Reshaping a nanobody against a bacterial uracil-DNA glycosylase

The starting design is a 119-residue nanobody, modelled with all three CDR loops against a patch of helices and loops on its target, a bacterial type-5 uracil-DNA glycosylase.

Target sequence: MQKLNQKIIACERCPRLRRYCKEIATEKRRAFSHDIYWGKPVPNFGDSKAEIIVVGLAPAAHGGNRTGRMFTGDRSGDWLYRALYKAGFANQSKCIDIKDGLKLKNCMVTTVNHCAPPNNKPLPQEILNCQEYLDKTILETKPKAMVALGAIAWNAIYDYFRRQDLAPSPKPKFAHGKSFLSRDRIFVVGSYHPSQQNTFTKRLTEEMLDSVFSLLQKQIT

Starting nanobody: QVQLVESGGGLVQPGGSLRLSCAASGSTFFLHRMGWYRQAPGEQRESVASMNYPGFAKYADSVKGRFTISRDNAKNTVALQMNSLKPEDTAVYYCHARAYRGSTELHYWGQGTQVTVSS

Computed backbone of the complex, before any changes:
């Protein structure tokens, strides 16, 4: 995992995303004008021997791109790490920066893209450019279960299994709480992403997110 | 660019054993599936055994229980242990690997190694 994270941090495969991350790190948001932004591709976070992997979309421009840790420094991270803490996958719910003492238990957090995209919308080619890192994360971690946060993550996980000849057929459509089992018996469950839009509109509630992790816990015990 | 090099072919008596090995070298991408095909004179090339990167094997019905495929991902090698060999197993055995570059499926082949089962 350490070597994979070093390759992720050094990646230059997506010029549009690399420029955007650097520009955001220089310009900053007023609330964080005194911060030193990370501005680099964001590495995987958590237990390298985890039984579960959580797959998000990408770092947020003023979240992970600022803090250098997945889901750290924004609302989606506050929601995710609170749910992980309640489910016993984290030592605390507090998630501010890399010095906050947060450690994951039996959980790895990764994303489809390791660089923040403009408008949270990576291009199809950028997803393909980053595909290798998701594949290596899954292969090195050897999980029993996975959570897809949103449809892009769901599709990326399914495509990983398709490339390994392990995907179920026909392809299950993404929905919150929808699940499938790979042919090598890895359980995959979908959740709405804990984005600002989904959480402010109550499309995703904390109860809904907690239920996803409860279901996943039952599959690995 | 990936290159596949086979070894371990030869002549053996019926009921004997051979171990084929294949080493992959070249560009750094995953070999999502590695395995073996064989071709006897006048026949079409057929799949014998293959293994995906996590270690899940597929076997042709004609070799199940007699052949065992194994894979070492650190060395990018695949091996085929062939036991209880029959004259019908006589063929050229080709190492094969499948990979992806983005959405494009790529196929790589070795030069082949002869296996002959004869008294």
């Amino acid at each position: 995992m350490q070597k994979l994270n070093q390759k992720i941090i050094a990646c230059e495969r997506c010029p549009r995303l690399r420029r955007y991350c650097k520009e955001i790190a220089t310009e900053k948001r007023r609330a964080f004008s005194h911060d030193i932004y990370w501005g680099k591709p964001v590495p995987n976070f958590g237990d390298s021997k985890a039984e579960i992997i959580v797959v998000g979309l990408a770092p947020a421009a003023h979240g992970g791109n600022r803090t250098g840790r997945m889901f750290t420094g924004d609302r989606s991270g506050d929601w995710l790490y609170r749910a992980l803490y309640k489910a016993g996958f984290a030592n605390q719910s507090k998630c501010i920066d890399i010095k906050d003492g947060l450690k994951l238990k039996n959980c790895m957090v990764t994303t489809v893209n390791h660089c923040a995209p403009p408008n949270n919308k990576p291009l199809p080619q950028e997803i393909l450019n980053c595909q290798e890192y998701l594949d290596k994360t899954i292969l090195e971690t050897k999980p029993k279960a996975m959570v897809a946060l949103g449809a892009i993550a769901w599709n990326a996980i399914y495509d990983y299994f398709r490339r390994q000849d392990l995907a179920p057929s026909p392809k299950p459509k993404f929905a919150h709480g929808k699940s499938f089992l790979s042919r090598d018996r890895i359980f995959v469950v979908g959740s709405y992403h804990p984005s600002q839009q989904n959480t402010f509109t109550k499309r995703l509630t904390e109860e809904m997110l907690d239920s996803v992790f409860s279901l996943l816990q039952k599959q690995i015990t | 660019q990936v290159q596949l090099v086979e070894s371990g072919g030869g002549l053996v008596q019926p009921g004997g054993s051979l171990r084929l090995s294949c080493a992959a070298s070249g560009s750094t991408f995953f070999l999502h599936r590695m395995g073996w095909y064989r071709q006897a004179p006048g026949e079409q090339r057929e799949s014998v055994a293959s293994m995906n990167y996590p270690g899940f094997a597929k076997y042709a019905d004609s070799v199940k229980g007699r052949f065992t495929i194994s894979r070492d991902n650190a060395k990018n090698t695949v091996a085929l242990q062939m036991n209880s060999l029959k004259p019908e197993d006589t063929a050229v055995y080709y190492c094969h690997a499948r990979a992806y570059r983005g959405s494009t499926e790529l196929h790589y082949w070795g030069q082949g190694t002869q296996v002959t089962v004869s008294s």

Residues are numbered sequentially along each chain, with no antibody numbering scheme. The nanobody's CDR1 and CDR2 meet around the target's Leu139, while CDR3 reaches the target's Gln131 and Arg163. Arginines from CDR1 and CDR3 converge on Asp165, in a target loop.

Nothing here is measured in a lab: every structure is predicted, and each effect is called from a computed assessment of the interface. Each step makes one mutation in the parent sequence, meaning the best design so far, and is compared with it.

What happens on changing arginine 98 to tyrosine? This CDR3 arginine forms a salt bridge with the target's Asp165 and a hydrogen bond to the backbone of Arg163. Predicted affinity falls steeply, and the variant has no reliable placement on the target. Tyrosine carries no positive charge to pair with the aspartate, which probably explains much of the loss. Arg98 stays.

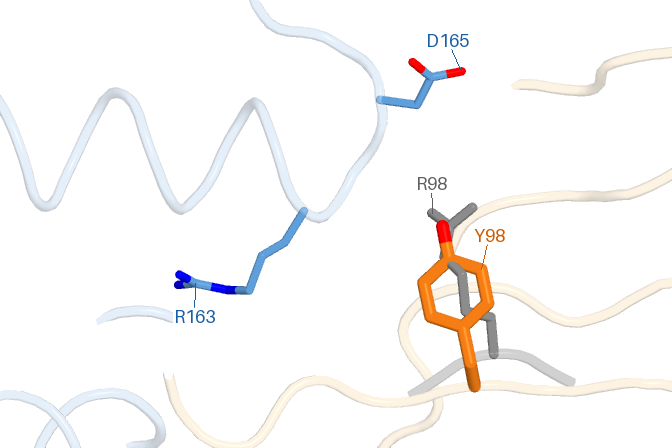
Arginine 98 to tyrosine beside Arg163 and Asp165, with the old side chain gray, the new one orange and target residues blue. Each close-up shows one of several predicted models, with close polar atoms joined by dashes; the text goes by what most predictions agree on, which may be fewer bonds.

How does tyrosine 100 to glutamate fare? The CDR3 ring rests against the target's Arg163. The mutant scores below the parent sequence, and its binding position becomes uncertain. An acid beside an arginine looks attractive on paper, but the useful contact may be with the arginine's hydrocarbon stem, which a charged carboxylate covers poorly.

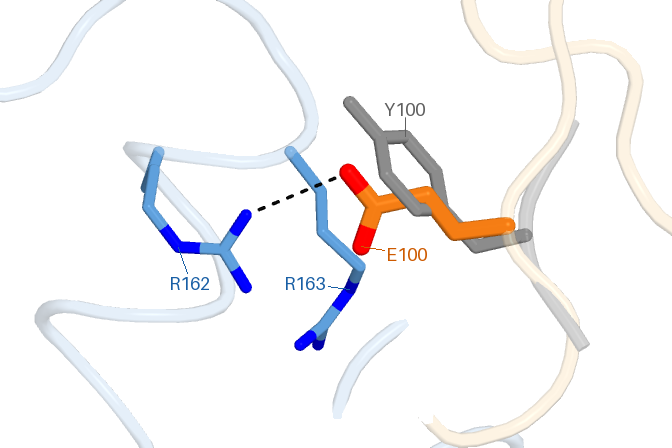
Tyrosine 100 to glutamate, with the target's Arg162 and Arg163.

In CDR2, what does tyrosine 53 to isoleucine do? The tyrosine lies against the target's Leu139. Predicted binding is unchanged, so the parent sequence stands. Isoleucine touches the same leucine, suggesting that this contact needs no aromatic ring.

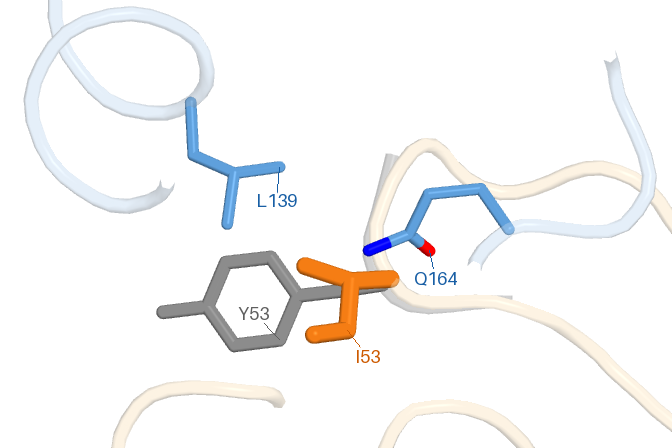
Tyrosine 53 to isoleucine, with the target's Leu139 and Gln164.

And phenylalanine 56 to isoleucine? This CDR2 ring contacts Asp184 in a target loop. The mutation is predicted to be tolerated. Isoleucine keeps that contact and also meets the target's Leu166, but the added hydrophobic contact brings no clear gain, and Phe56 remains.

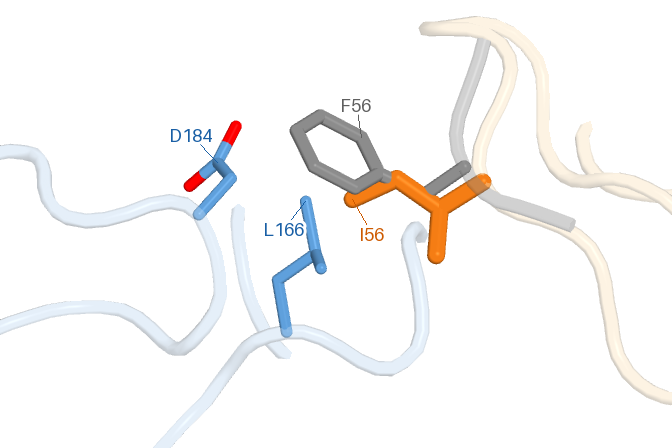
Phenylalanine 56 to isoleucine, with the target's Leu166 and Asp184.

What comes of arginine 33 to glutamate? From CDR1, Arg33 makes a salt bridge to the target's Asp165. The change is predicted to be very damaging, leaving no dependable model of the complex. Reversing the charge likely turns attraction into repulsion, and Arg98 apparently cannot compensate.

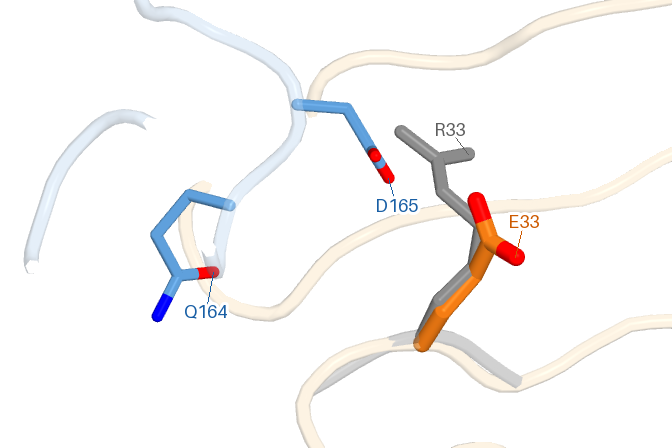
Arginine 33 to glutamate, with the variant laid onto the earlier design's pose beside the target's Gln164 and Asp165.

Back at position 53, what about tyrosine 53 to glutamine? The ring's partner is still the target's Leu139. Predicted affinity rises sharply, and this becomes the parent sequence. Gln53 keeps the leucine contact and hydrogen bonds to the target's Gln164 through both backbone and side-chain atoms. Since isoleucine offered only the leucine contact and changed little, these polar bonds are the likely source of the gain. Elsewhere, the nanobody's Phe30 picks up Glu132, while Phe56 leaves Asp184 and Gly102 loses a backbone hydrogen bond to Gln131.

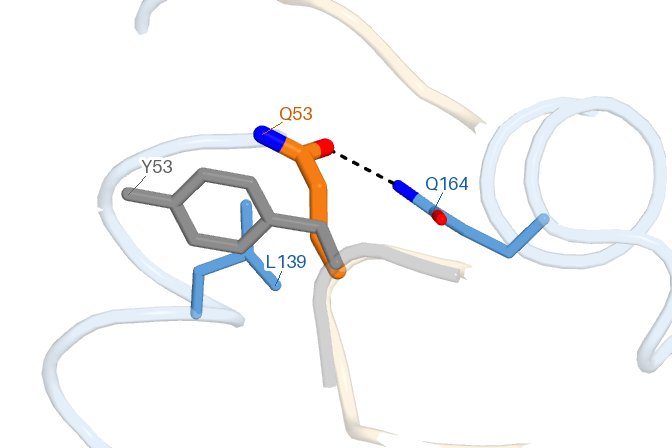
Tyrosine 53 to glutamine, with the target's Leu139 and Gln164.

Does phenylalanine 56 to tyrosine make a difference? In the new parent sequence, the ring sits against the target's Leu166. The variant scores about level and is not kept. Tyrosine makes the same contact, and its hydroxyl seems to find no useful partner.

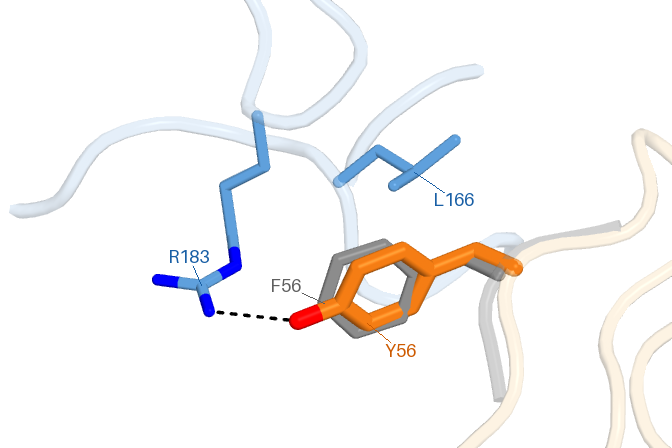
Phenylalanine 56 to tyrosine, with the target's Leu166 and Arg183.

What is the effect of asparagine 52 to leucine? This CDR2 asparagine touches the target's Gln164 and hydrogen bonds to its backbone. Predicted binding is greatly reduced, with no trustworthy docking arrangement. Leucine is similar in size, but its side chain cannot hydrogen bond, so it may leave a polar backbone group covered and unpaired.

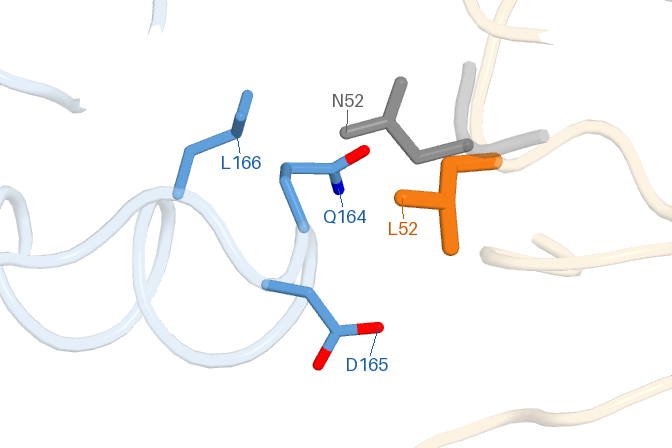
Asparagine 52 to leucine, with the target's Gln164, Asp165 and Leu166.

How about lysine 58 to asparagine? This CDR2 lysine only grazes the target's Asp165. Predicted affinity holds steady, and the parent sequence is retained. Asn58 makes no consistent contact with the target. A positive charge this loosely engaged appears to contribute little, unlike the arginines that pair directly with the aspartate.

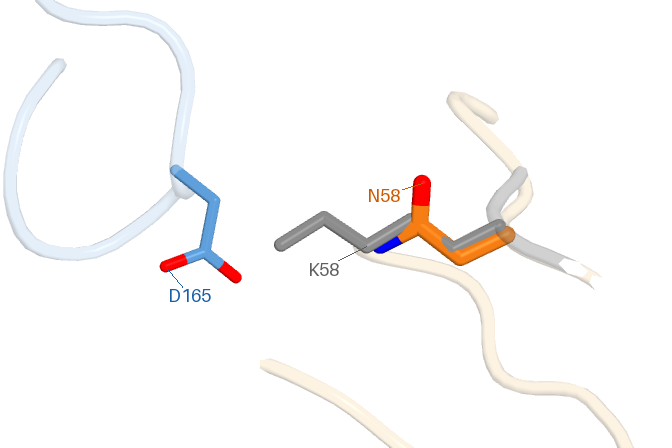
Lysine 58 to asparagine, with the target's Asp165.

Where does tyrosine 100 to leucine lead? The tyrosine still leans on the target's Arg163. The swap is predicted to be neutral and is not carried forward. Leucine preserves the contact, and the nanobody's Phe56 regains Asp184. Together with the glutamate result, obtained on an earlier parent sequence, this suggests that position 100 supplies nonpolar surface, aromatic or otherwise.

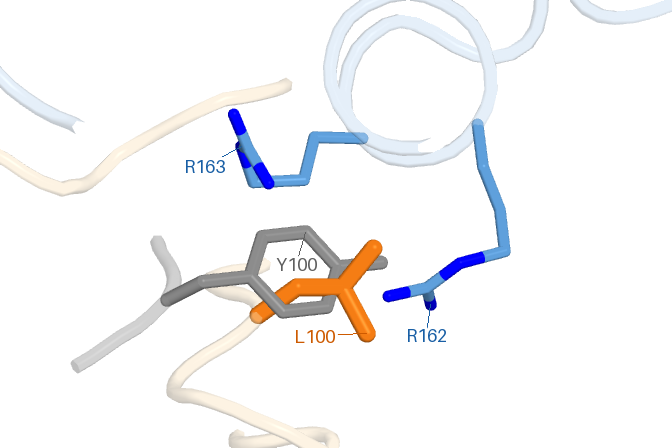
Tyrosine 100 to leucine, with the target's Arg162 and Arg163.

What follows from phenylalanine 56 to aspartate? The ring's contact is with the target's Leu166. Predicted binding is essentially unchanged, even though Asp56 has no lasting hold on the target. The leucine contact therefore looks dispensable. With nothing gained, Phe56 stays.

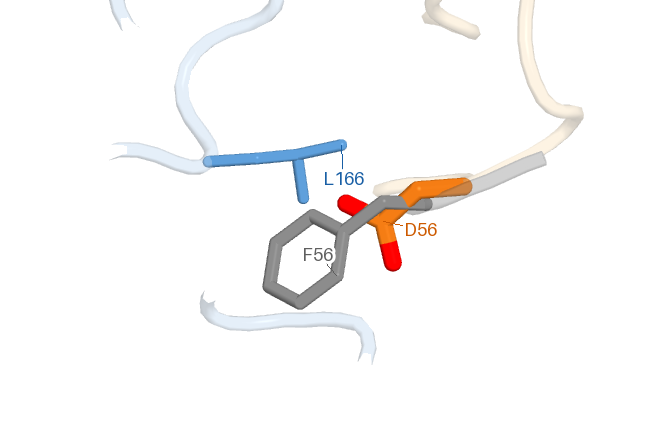
Phenylalanine 56 to aspartate, with the target's Leu166.

In CDR1, how does histidine 32 to tyrosine play out? The histidine lies against the target's Arg163. The mutant scores above the parent sequence and replaces it, with Gln53 carried along. Tyr32 hydrogen bonds to the target's Asp135 and Arg163 and fits against both, as well as Gln164. Its longer, hydroxyl-tipped ring probably helps by spanning these two helical stretches. The nanobody's Gly102 also recovers its bond to Gln131, while Phe30 loses Glu132.

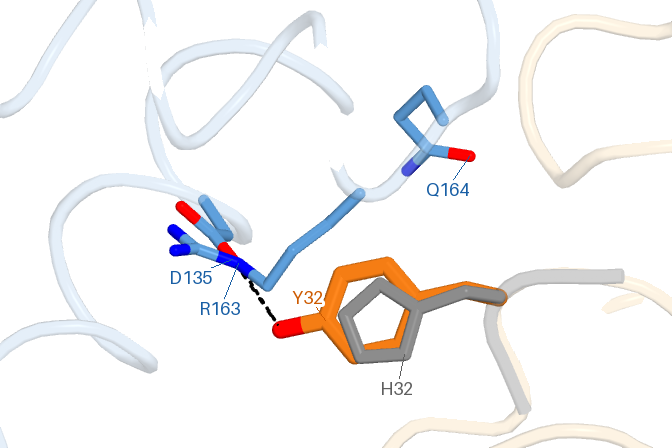
Histidine 32 to tyrosine, with the target's Asp135, Arg163 and Gln164.

What does glycine 102 to serine bring? This CDR3 glycine uses its backbone to hydrogen bond with the target's Gln131. Predicted affinity falls, so Gly102 stays. Serine makes the same bond, which leaves the drop unexplained by contacts. The loop may prefer a backbone shape that glycine adopts more easily.

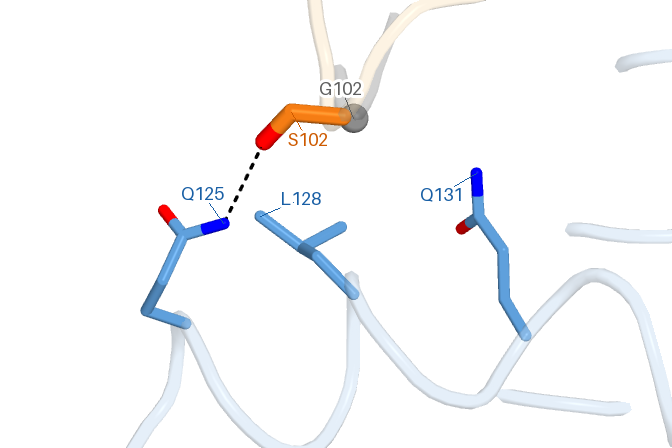
Glycine 102 to serine, with the target's Gln125, Leu128 and Gln131.

What about phenylalanine 30 to leucine? The CDR1 ring lies along a target helix, against Asp135, Lys136 and Leu139. Predicted binding is improved, and Leu30 joins Gln53 and Tyr32 in the parent sequence. Leucine keeps those neighbors and adds the target's Glu132, although Tyr32 gives up its hydrogen bond to Arg163. A smaller, branched side chain may follow the helix surface better than a flat ring.

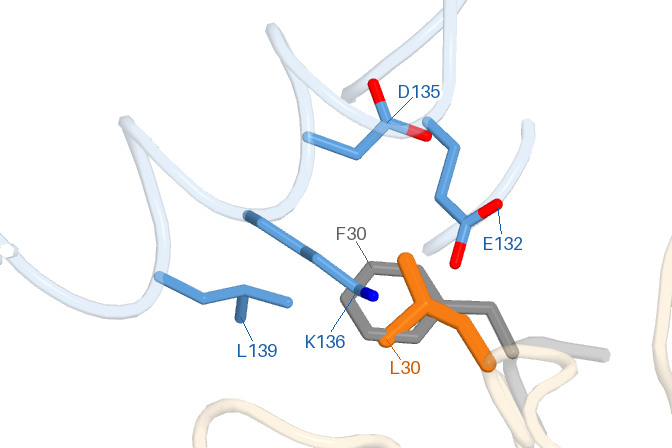
Phenylalanine 30 to leucine, with the target's Glu132, Asp135, Lys136 and Leu139.

How does tyrosine 32 to serine compare? The tyrosine now hydrogen bonds to the target's Asp135 and nestles against Asp135, Arg163 and Gln164. The mutation is predicted to be damaging and is dropped. Ser32 bonds to the backbone of Arg163 but loses the ring's contacts. Although the nanobody's Gln53 gains packing against Gln164, Leu30 leaves Leu139, Gly102 loses its bond to Gln131, and Ser103 parts from Leu128. A hydroxyl alone seems insufficient without tyrosine's reach and bulk.

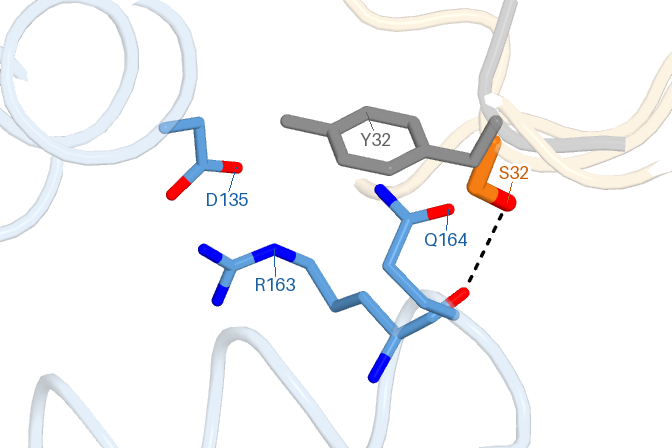
Tyrosine 32 to serine, with the target's Asp135, Arg163 and Gln164.

What happens with asparagine 52 to aspartate? The asparagine still hydrogen bonds to the backbone of the target's Gln164. The variant scores far below the parent sequence and cannot be placed on the target with confidence. Aspartate has nearly the same shape but, like leucine, lacks a side-chain hydrogen bond donor, so the amide NH2 is probably what matters. A negative charge near the target's Asp165 may add to the cost.

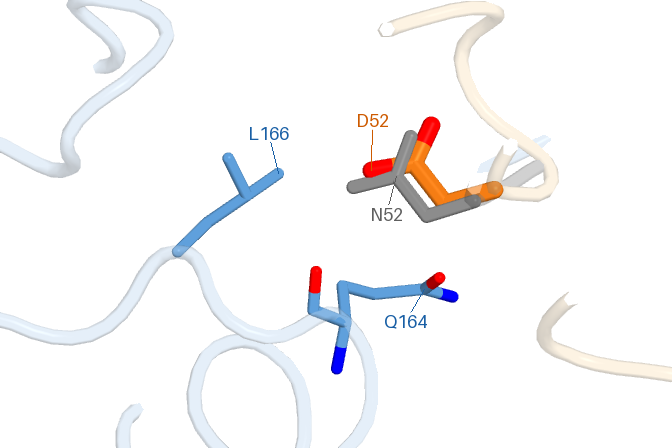
Asparagine 52 to aspartate, with the target's Gln164 and Leu166.

And what of phenylalanine 56 to lysine? The ring again rests on the target's Leu166. The change is predicted to be tolerated, and the parent sequence stands. Lysine touches the same leucine, presumably through its hydrocarbon stem. Aliphatic, aromatic, acidic and basic replacements have all made little difference here.

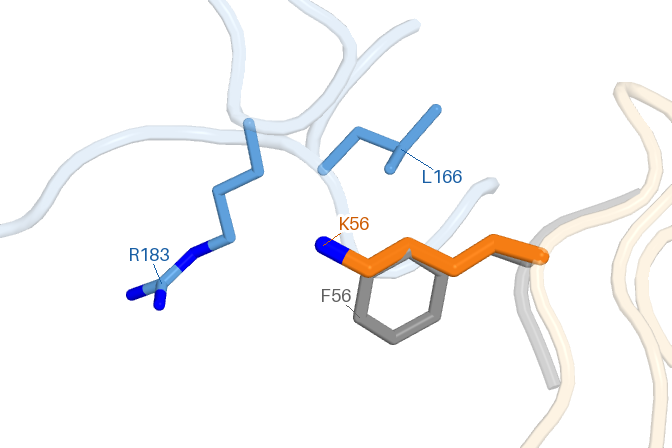
Phenylalanine 56 to lysine, with the target's Leu166 and Arg183.

The best design overall carries phenylalanine 30 to leucine, histidine 32 to tyrosine and tyrosine 53 to glutamine. It scores far above the starting nanobody, and its interface is predicted with confidence.

Final nanobody: QVQLVESGGGLVQPGGSLRLSCAASGSTFLLYRMGWYRQAPGEQRESVASMNQPGFAKYADSVKGRFTISRDNAKNTVALQMNSLKPEDTAVYYCHARAYRGSTELHYWGQGTQVTVSS

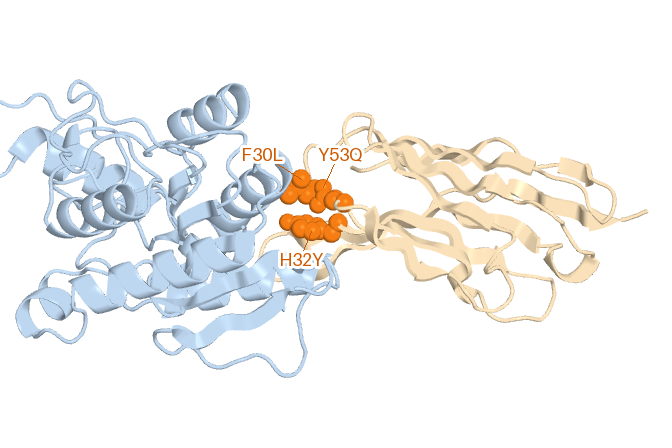
The whole final complex, with the target pale blue, the nanobody pale orange and the side chains that differ from the start as orange spheres.

The predictions favor a binder with a polar grip on the target's Arg163, Gln164 and Asp165. That means arginines at nanobody positions 33 and 98 to pair with Asp165, asparagine at 52 to bond with the backbone of Gln164, and glutamine at 53 to bond with Gln164 while touching Leu139. Around this center, they favor tyrosine at 32 to bridge Asp135 and Arg163, leucine at 30 along the helix from Glu132 to Leu139, tyrosine or leucine at 100 against Arg163, and glycine at 102 beside Gln131. Position 56 accepts varied side chains, and 58 can do without its lysine.

The changes to avoid, by these predictions, are above all removing either arginine's positive charge or losing the amide at 52, even to a side chain of similar shape. Glutamate at 100 and serine at 32 or 102 carry smaller but clear predicted costs.